# Reading a Helical Groove: A Binder for a Rikenellaceae Outer Membrane Protein

How does a small protein hold on to a long helical surface that changes character along its length? This target, an outer membrane protein from Rikenellaceae (perhaps one domain of it), offers tyrosines Y60, Y67 and Y70 beside acids such as E64, E86 and E93. Further along lies an oily patch of L104, L110 and M111, with basic R114 close by. A binder has to satisfy grease, charge and polar groups at once.

Structures and effects alike are computed from modelled interfaces, not measured in experiments.

Target sequence: MKKFLLSCAVLLLAVGGAYAQSYIFVNSEKVFKSQNDYNTAIQQLDDLAKQYQKNVDDAYQTLEEAYSNYQAQKNYLSETKRAAKEQEIVELEKEVQKYQQDVLGPQGDLMKKRTELIKPIQDKVFAAINQYAEANKYTMVLDVVNNQTLLYYSPSLDKTQDIINLLK

Starting binder: DDIFDFRREFRRLDRELVARLARIAIRSHGDAGVELYSAYYRAKEKLAKAAKKFGIDPRVFSRFLARFYARFSQFLSFLYRRR

A model of the two together, with the target as the first chain:
């Protein structure tokens, strides 16, 4: 009975001490880059973006050729024929811009693929961070990446490697 | 025609802006708002130079600039809603 009460008192002090004062810092970029599935997904997205950019560039080249041809003949056209030709180029511009939005825009195919590939990895990383913080009674986890208000933090509060170790 | 030639510069800048925003978006794993805004702001500055060069009416300029802001805001919304 006396040993049990002492053991409970020691356990309560250890838990209370760990809970009281715990902000930690994590470099999310290092965590994601430590994951092979993330690096593979980024490579796939970069390759797809390059392919879409080439297709978009080819479409804009057609539009640029139409513009250049018009500029070369513009001074030989009546005002009515100039207006008609300019309208044709504006309609081609709309088609090319729509294509660019369909592949590279925020609702386009590249971003849809990013969501498919990256979302599960983000969920895994955030789950590991949350589990780590809860297990250690940390009250807040701050990401240091792109945090311009964060001028200093102690290396002892940097838990980046601990998160990487949890994810392997 | 000043507006027609201004549109050529607008579409060049719009193509570059969408390409830059998309590259920021695929590599983002956290807060990318500063990078997205910086890309938009650089495109805005270049469009303003073009508008001055071609003597574009401020109301017309504002309509074209609104399309750049829409690009930025839609990518920002994509990243923060899909988190």
């Amino acid at each position: 009975m006396k040993k049990f009460l002492l053991s409970c008192a020691v356990l309560l002090l250890a838990v209370g001490g760990a809970y009281a004062q715990s902000y930690i810092f994590v470099n999310s970029e290092k965590v994601f880059k430590s994951q092979n599935d993330y690096n593979t997904a980024i490579q796939q997205l970069d390759d797809l973006a390059k392919q879409y950019q080439k297709n978009v560039d080819d479409a804009y080249q057609t539009l640029e050729e139409a513009y250049s041809n018009y500029q070369a003949q513009k001074n030989y056209l009546s005002e009515t024929k100039r207006a008609a030709k300019e309208q044709e180029i504006v309609e081609l511009e709309k088609e090319v811009q729509k294509y660019q939005q369909d592949v590279l825009g925020p609702q386009g195919d590249l971003m849809k693929k990013r969501t498919e590939l990256i979302k599960p990895i983000q969920d895994k990383v955030f789950a590991a961070i949350n589990q780590y913080a809860e297990a250690n009674k940390y009250t807040m986890v701050l990401d240091v990446v792109n945090n311009q208000t964060l001028l200093y933090y102690s290396p002892s509060l940097d838990k980046t490697q601990d998160i990487i170790n949890l994810l392997k | 025609d000043d507006i027609f030639d201004f549109r050529r510069e607008f579409r060049r800048l719009d193509r570059e802006l969408v390409a830059r925003l998309a590259r920021i978006a695929i590599r983002s794993h956290g807060d990318a708002g500063v990078e997205l805004y910086s890309a938009y702001y650089r495109a805005k500055e270049k469009l303003a130079k073009a508008a001055k060069k071609f003597g574009i009416d401020p109301r017309v300029f504002s309509r074209f600039l609104a399309r750049f802001y829409a690009r930025f805001s839609q990518f920002l919304s994509f990243l923060y809603r899909r988190r």

The binder has 83 residues and three helices. Helix 1 makes most of the contacts, helix 3 adds a second strip, and helix 2 contributes little. Each step applies one or more edits to the incumbent, the best design so far, and only a predicted improvement replaces it.

## Step 1: F4->R

Binder F4, near the start of helix 1, packs against target Y67, Y70, E86 and I89. What happens when this aromatic ring becomes a long, positively charged chain?

Result: The edit is predicted to be tolerated, with no real change, and the incumbent stays. R4 keeps only Y67, and neighboring R7 loses its salt bridge with E93. Arginine's long chain can still lie against a tyrosine, which may offset part of the loss.

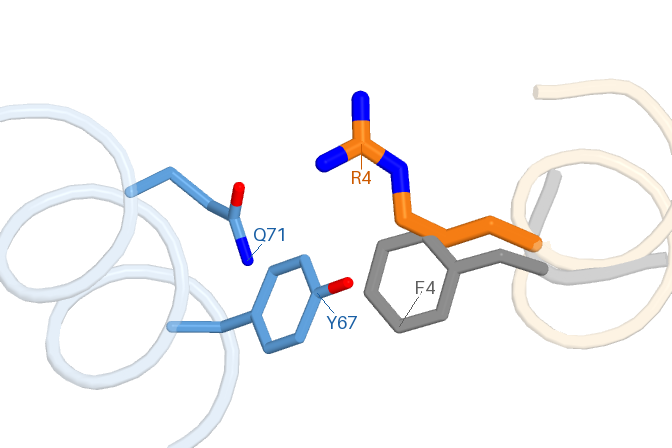
Close-up of F4->R, with the old side chain in gray, the new one in orange and target residues Y67 and Q71 in blue. Only one of the repeated predictions is pictured each time, with dashes for its possible hydrogen bonds; the discussion ignores those that don't recur across predictions.

## Step 2: F4->R, A19->V, R82->K

The same F4 edit returns with two others. A19, mid-helix 1, sits lightly near target Q53 and Q100; R82, at the end of helix 3, packs on T115. Do the added edits shift the balance?

Result: Predicted affinity stays about level, so the incumbent is kept. R4 packs on and hydrogen-bonds to Y67 but lies near the like charge of K74. V19 gains contact with Q53, while K82 holds nothing steadily. The small gains and losses probably cancel.

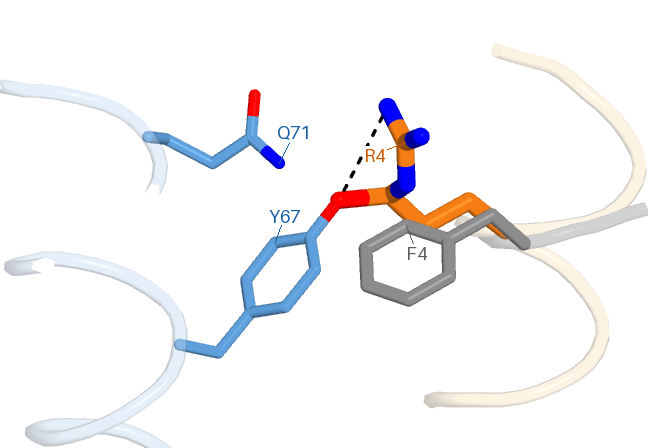
Close-up of F4->R in the three-edit design, with target residues Y67 and Q71.

## Step 3: E35->D

E35, on helix 2, comes only loosely near target N146. Does it matter if the acid stays but its side chain is one carbon shorter?

Result: The modelled interface deteriorates, and the incumbent stands. D35 finds no steady partner, and the binder shifts in its pose. The backbone hydrogen bonds from R15 to Q100 and from D31 to N146 both disappear. The shorter acid may reach less well, though so light a contact hardly explains the whole shift.

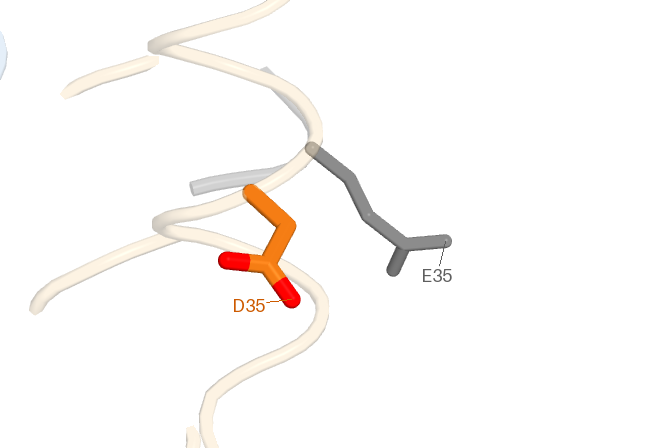
Close-up of E35->D, where no target residue is close enough to be drawn.

## Step 4: R71->K

R71, on helix 3, packs on target Q101. Can lysine, with the same charge but a slimmer end, take its place?

Result: By the model, binding is neither more nor less likely, and the incumbent remains. K71 has no steady target contact. The contact with Q101 therefore seems to carry little weight.

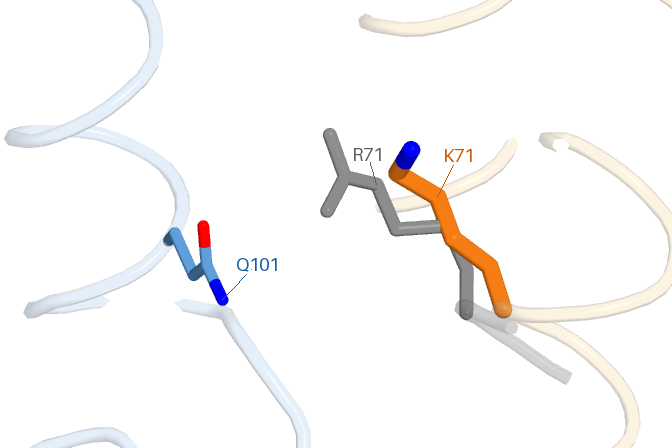
Close-up of R71->K, with target residue Q101.

## Step 5: A22->L

A22, on helix 1, lightly touches the oily patch at L104, L110 and M111. Would a larger oily side chain fill the site better?

Result: The edit is predicted to be damaging and is not carried forward. L22 does pack on L110, but the pose shifts: F4 loses Y70 and E86, and D5 loses its hydrogen bond to Y67. The likely reason is size, with the added bulk crowding a close approach between helices.

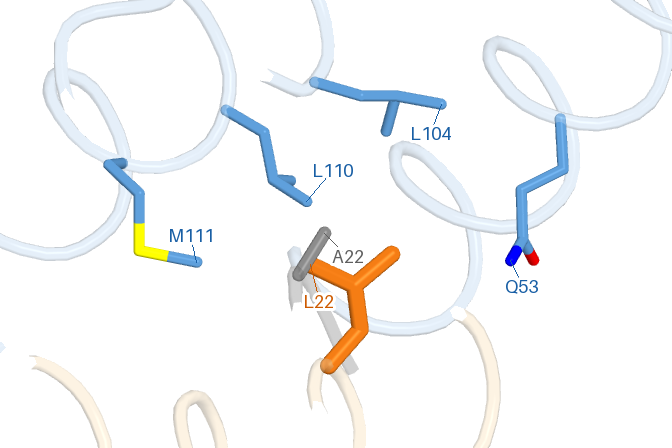
Close-up of A22->L, with target residues Q53, L104, L110 and M111.

## Step 6: R11->S

R11, on helix 1, packs on target L63 and E93 and forms a salt bridge with E93. What if a small, neutral hydroxyl replaces this long cation?

Result: The modelled interface improves, and the design carrying S11 becomes the incumbent. S11 hydrogen-bonds to E93, and R8 gains a hydrogen bond to S68, while D5 loses its bond to Y67. These contacts don't fully account for the gain, but a positive charge at position 11 appears dispensable.

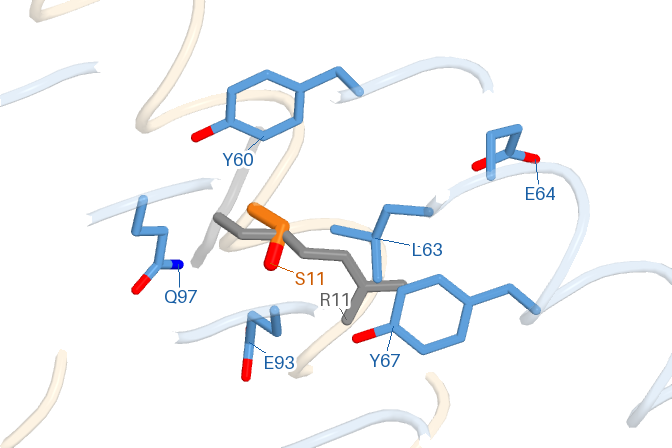
Close-up of R11->S, with target residues Y60, L63, E64, Y67, E93 and Q97.

## Step 7: R7->Y, D31->H, F75->A

In the new incumbent, R7 packs on target V90 and forms a salt bridge with E93. D31, in a loop, offers a backbone hydrogen bond to N146. F75, on helix 3, packs on G105, P106 and M111. How do these three edits fare together?

Result: A predicted loss, so the incumbent is unchanged. Y7 keeps a hydrogen bond to E93, but H31 only grazes N146 and A75 only grazes P106. Alanine's small size plausibly leaves the surface around P106 and M111 poorly covered, though the set can't show which edit does the harm.

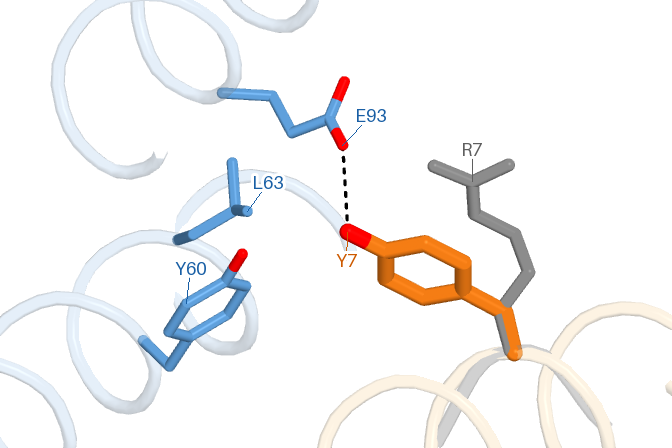
Close-up of R7->Y, with target residues Y60, L63 and E93.

## Step 8: D14->N, D31->W, F75->Y

D14, on helix 1, sits lightly near target Y60, Q97 and Q100. D31 again offers its backbone to N146, and F75 packs on G105, P106 and M111. Is this set kinder?

Result: The set is predicted to be tolerated, without a gain, and the incumbent holds. N14 hydrogen-bonds to Y60, and W31 packs on N146 while keeping the backbone bond. Y75 stays on G105 and P106 and bonds to the backbone of L104, but leaves M111. Keeping an aromatic ring at 75 may preserve much of that contact.

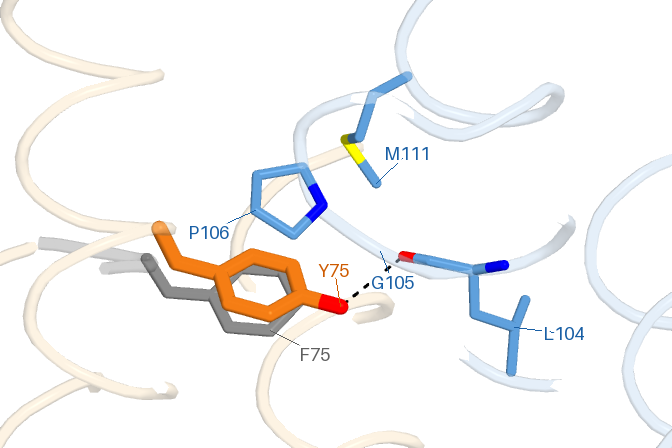
Close-up of F75->Y, with target residues L104, G105, P106 and M111.

## Step 9: Q74->E

Q74, on helix 3, packs on target P106. Does a negative charge of nearly the same size disturb it?

Result: Predicted affinity barely moves, and the incumbent stays. E74 packs on P106 just as before. Proline's side chain is uncharged, so the new charge probably meets little there to attract or repel it.

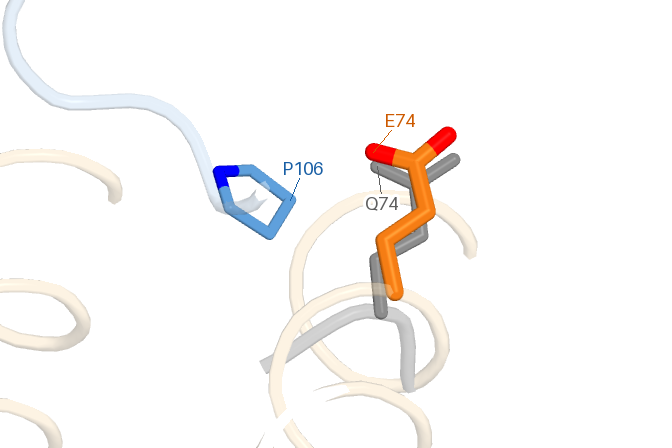
Close-up of Q74->E, with target residue P106.

## Step 10: F4->H, F75->D, R82->V

F4 packs on target Y67, Y70, E86 and I89; F75 packs on G105, P106 and M111; R82 only brushes Q122 and F126. What follows when all three change?

Result: The design is less likely to bind, by the model, and is set aside. H4 keeps only Y67, D75 keeps only P106, and V82 gains M111 as the pose shifts. Placing a charged acid where a ring met M111 is a plausible cost, but the three effects can't be separated.

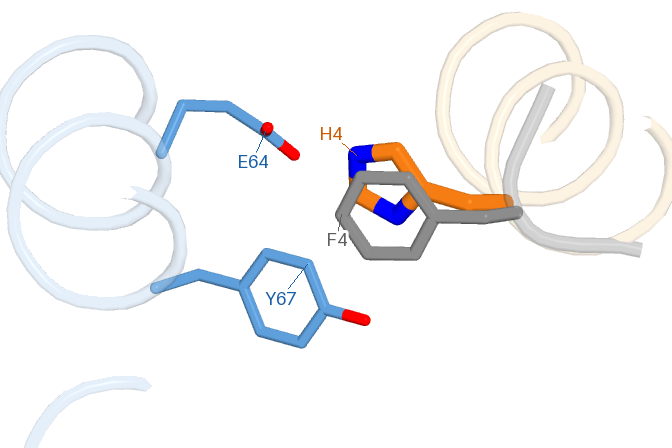
Close-up of F4->H, with target residues E64 and Y67.

## Step 11: F10->S

F10, on helix 1, only grazes target E93 and Q97. Is such a lightly engaged ring expendable?

Result: It is not, according to the prediction: the modelled interface deteriorates and the incumbent stands. S10 has no steady contact, the pose shifts, and R8 loses its bond to S68. Since F10 touches the target so little, its bulk may matter more for packing within the binder.

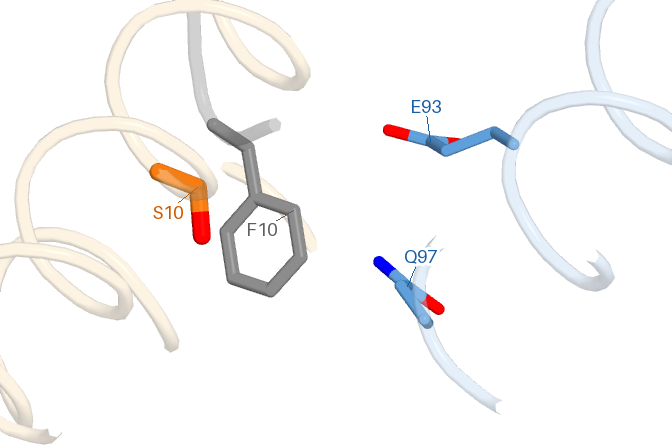
Close-up of F10->S, with target residues E93 and Q97.

## Step 12: S11->Y, D14->E, R71->K

S11 hydrogen-bonds to target E93, D14 sits lightly near Y60, Q97 and Q100, and R71 packs on Q101. Can larger side chains at 11 and 14, with lysine at 71, add anything?

Result: No predicted gain or loss appears, so the incumbent remains. Y11 packs on E93 and Q97, E14 packs on and hydrogen-bonds to Q97, and K71 barely meets Q101. Meanwhile R7 loses V90 and H29 loses its packing on Y38, which may balance the new contacts.

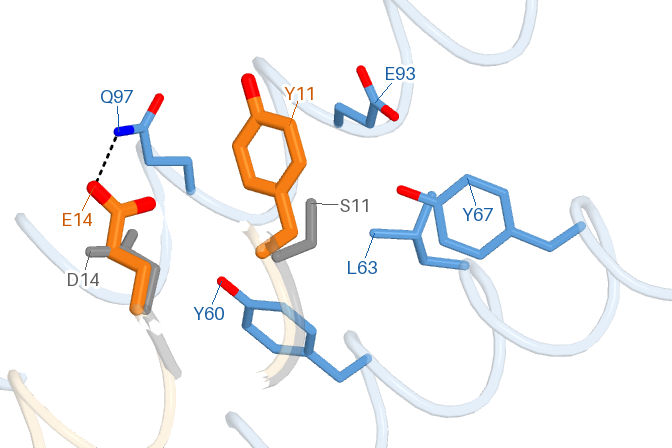
Close-up of S11->Y and D14->E, with target residues Y60, L63, Y67, E93 and Q97.

## Step 13: D1->K

D1, at the very start of the chain, lies loosely near target K74 and E86, one basic and one acidic. Does reversing its charge matter?

Result: The reversal is predicted to be tolerated, with the incumbent unchanged. K1 makes no steady contact. With charges of both signs nearby, neither choice seems to have a clear advantage.

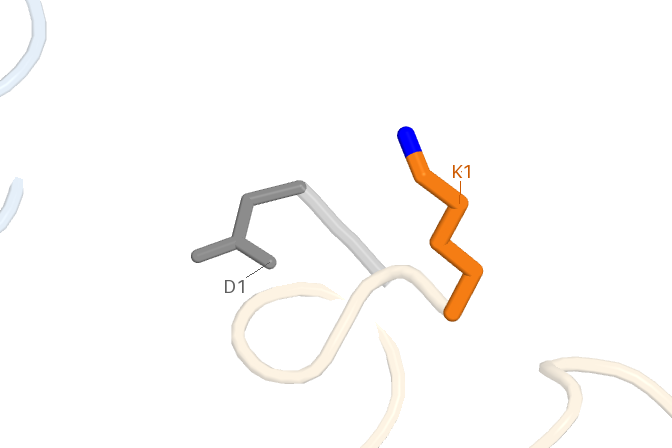
Close-up of D1->K, where no target residue is close enough to be drawn.

## Step 14: S11->T

S11 hydrogen-bonds to target E93. What does one extra methyl group do if the hydroxyl is kept?

Result: The two versions come out about even, and the incumbent keeps its place. T11 packs on Y60 and hydrogen-bonds to Q97 instead, while R8 loses its bond to S68. A small hydroxyl side chain can apparently find more than one polar partner here.

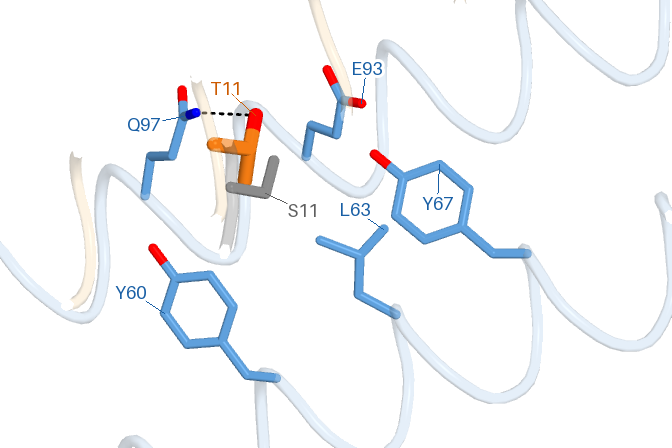
Close-up of S11->T, with target residues Y60, L63, Y67, E93 and Q97.

## Step 15: R15->K, A22->H, I26->V

All three sit on helix 1. R15 forms a salt bridge with target D57, packs on Y60 and gives a backbone hydrogen bond to Q100. A22 packs on L104, and I26 packs on L45, L110, M111 and R114. Does the helix tolerate all three edits?

Result: The set is predicted to be severely damaging, and the incumbent stays. The model no longer settles on a reliable placement, so no new contacts can be read. A bulky, polar histidine beside L104 is a reasonable suspect, but the edits aren't tested separately.

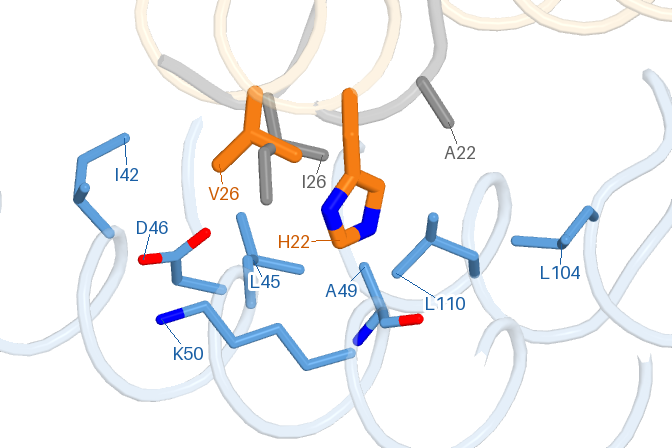
Close-up of I26->V and A22->H, with target residues I42, L45, D46, A49, K50, L104 and L110.

## Step 16: F4->M, R23->A, H29->N

F4 packs on target Y67, Y70, E86 and I89. R23, on helix 1, packs on A49. H29, in the loop after that helix, packs on E29 and Y38 and hydrogen-bonds to Y38. What do these three edits do together?

Result: The set is predicted to be advantageous and becomes the incumbent. M4 keeps Y70, E86 and I89; A23 has no steady contact; N29 packs on F32 and Y38 and hydrogen-bonds to Y38 and Q122. S11 now meets Y67 rather than E93. Methionine's oily chain suits I89, and asparagine's polar group suits Q122, but credit can't be divided among the edits.

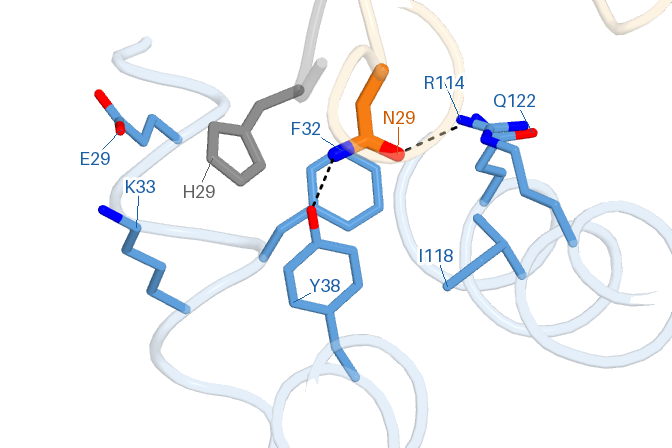
Close-up of H29->N, with target residues E29, F32, K33, Y38, R114, I118 and Q122.

## The Design After the Last Step

The last incumbent is the overall best, with a large predicted gain over the start. It carries M4, S11, A23 and N29.

Final binder: DDIMDFRREFSRLDRELVARLAAIAIRSNGDAGVELYSAYYRAKEKLAKAAKKFGIDPRVFSRFLARFYARFSQFLSFLYRRR

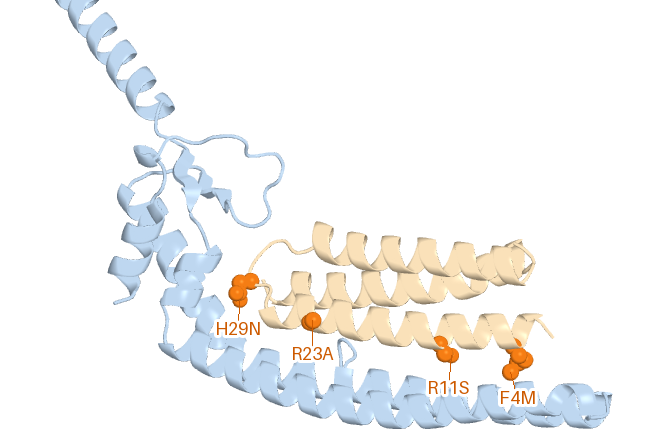
The whole final complex, with the target in pale blue, the binder in pale orange and the side chains that differ from the start as orange spheres.

## What This Target Wants from a Binder

The predictions favor a helix 1 that changes character as the target does. At position 4, an oily side chain suits Y70, E86 and I89: methionine belongs to the best set, arginine merely matches phenylalanine, and histidine appears only in a losing set. At 11, a small neutral serine beats arginine; threonine matches it, as does tyrosine alongside other edits.

Arginines at 7, 8 and 27 pair with acids E93, E64 and D46 in the final model. That is sensible charge matching, but 8 and 27 are never tested, and R7 is replaced only within a losing set.

Near L104, L110 and M111, position 22 should stay small: leucine alone is harmful, and histidine appears in the set that fails worst. I26 fits this oily region, though its own importance is not isolated. On helix 3, position 75 seems to want an aromatic ring against G105 and P106, since tyrosine is tolerated while alanine and aspartate occur in losing sets. In the loop, N29 offers polar contacts to Y38 and Q122 within the winning set.

It is best to avoid extra bulk at 22 and to leave F10 and E35 alone, because single edits there are damaging despite their faint target contacts. Positions 1, 71 and 74 are more forgiving, at least of the edits tried. The broader lesson is to judge a residue by more than the contacts it makes: a salt bridge can be dispensable, and a residue that barely meets the target can still matter.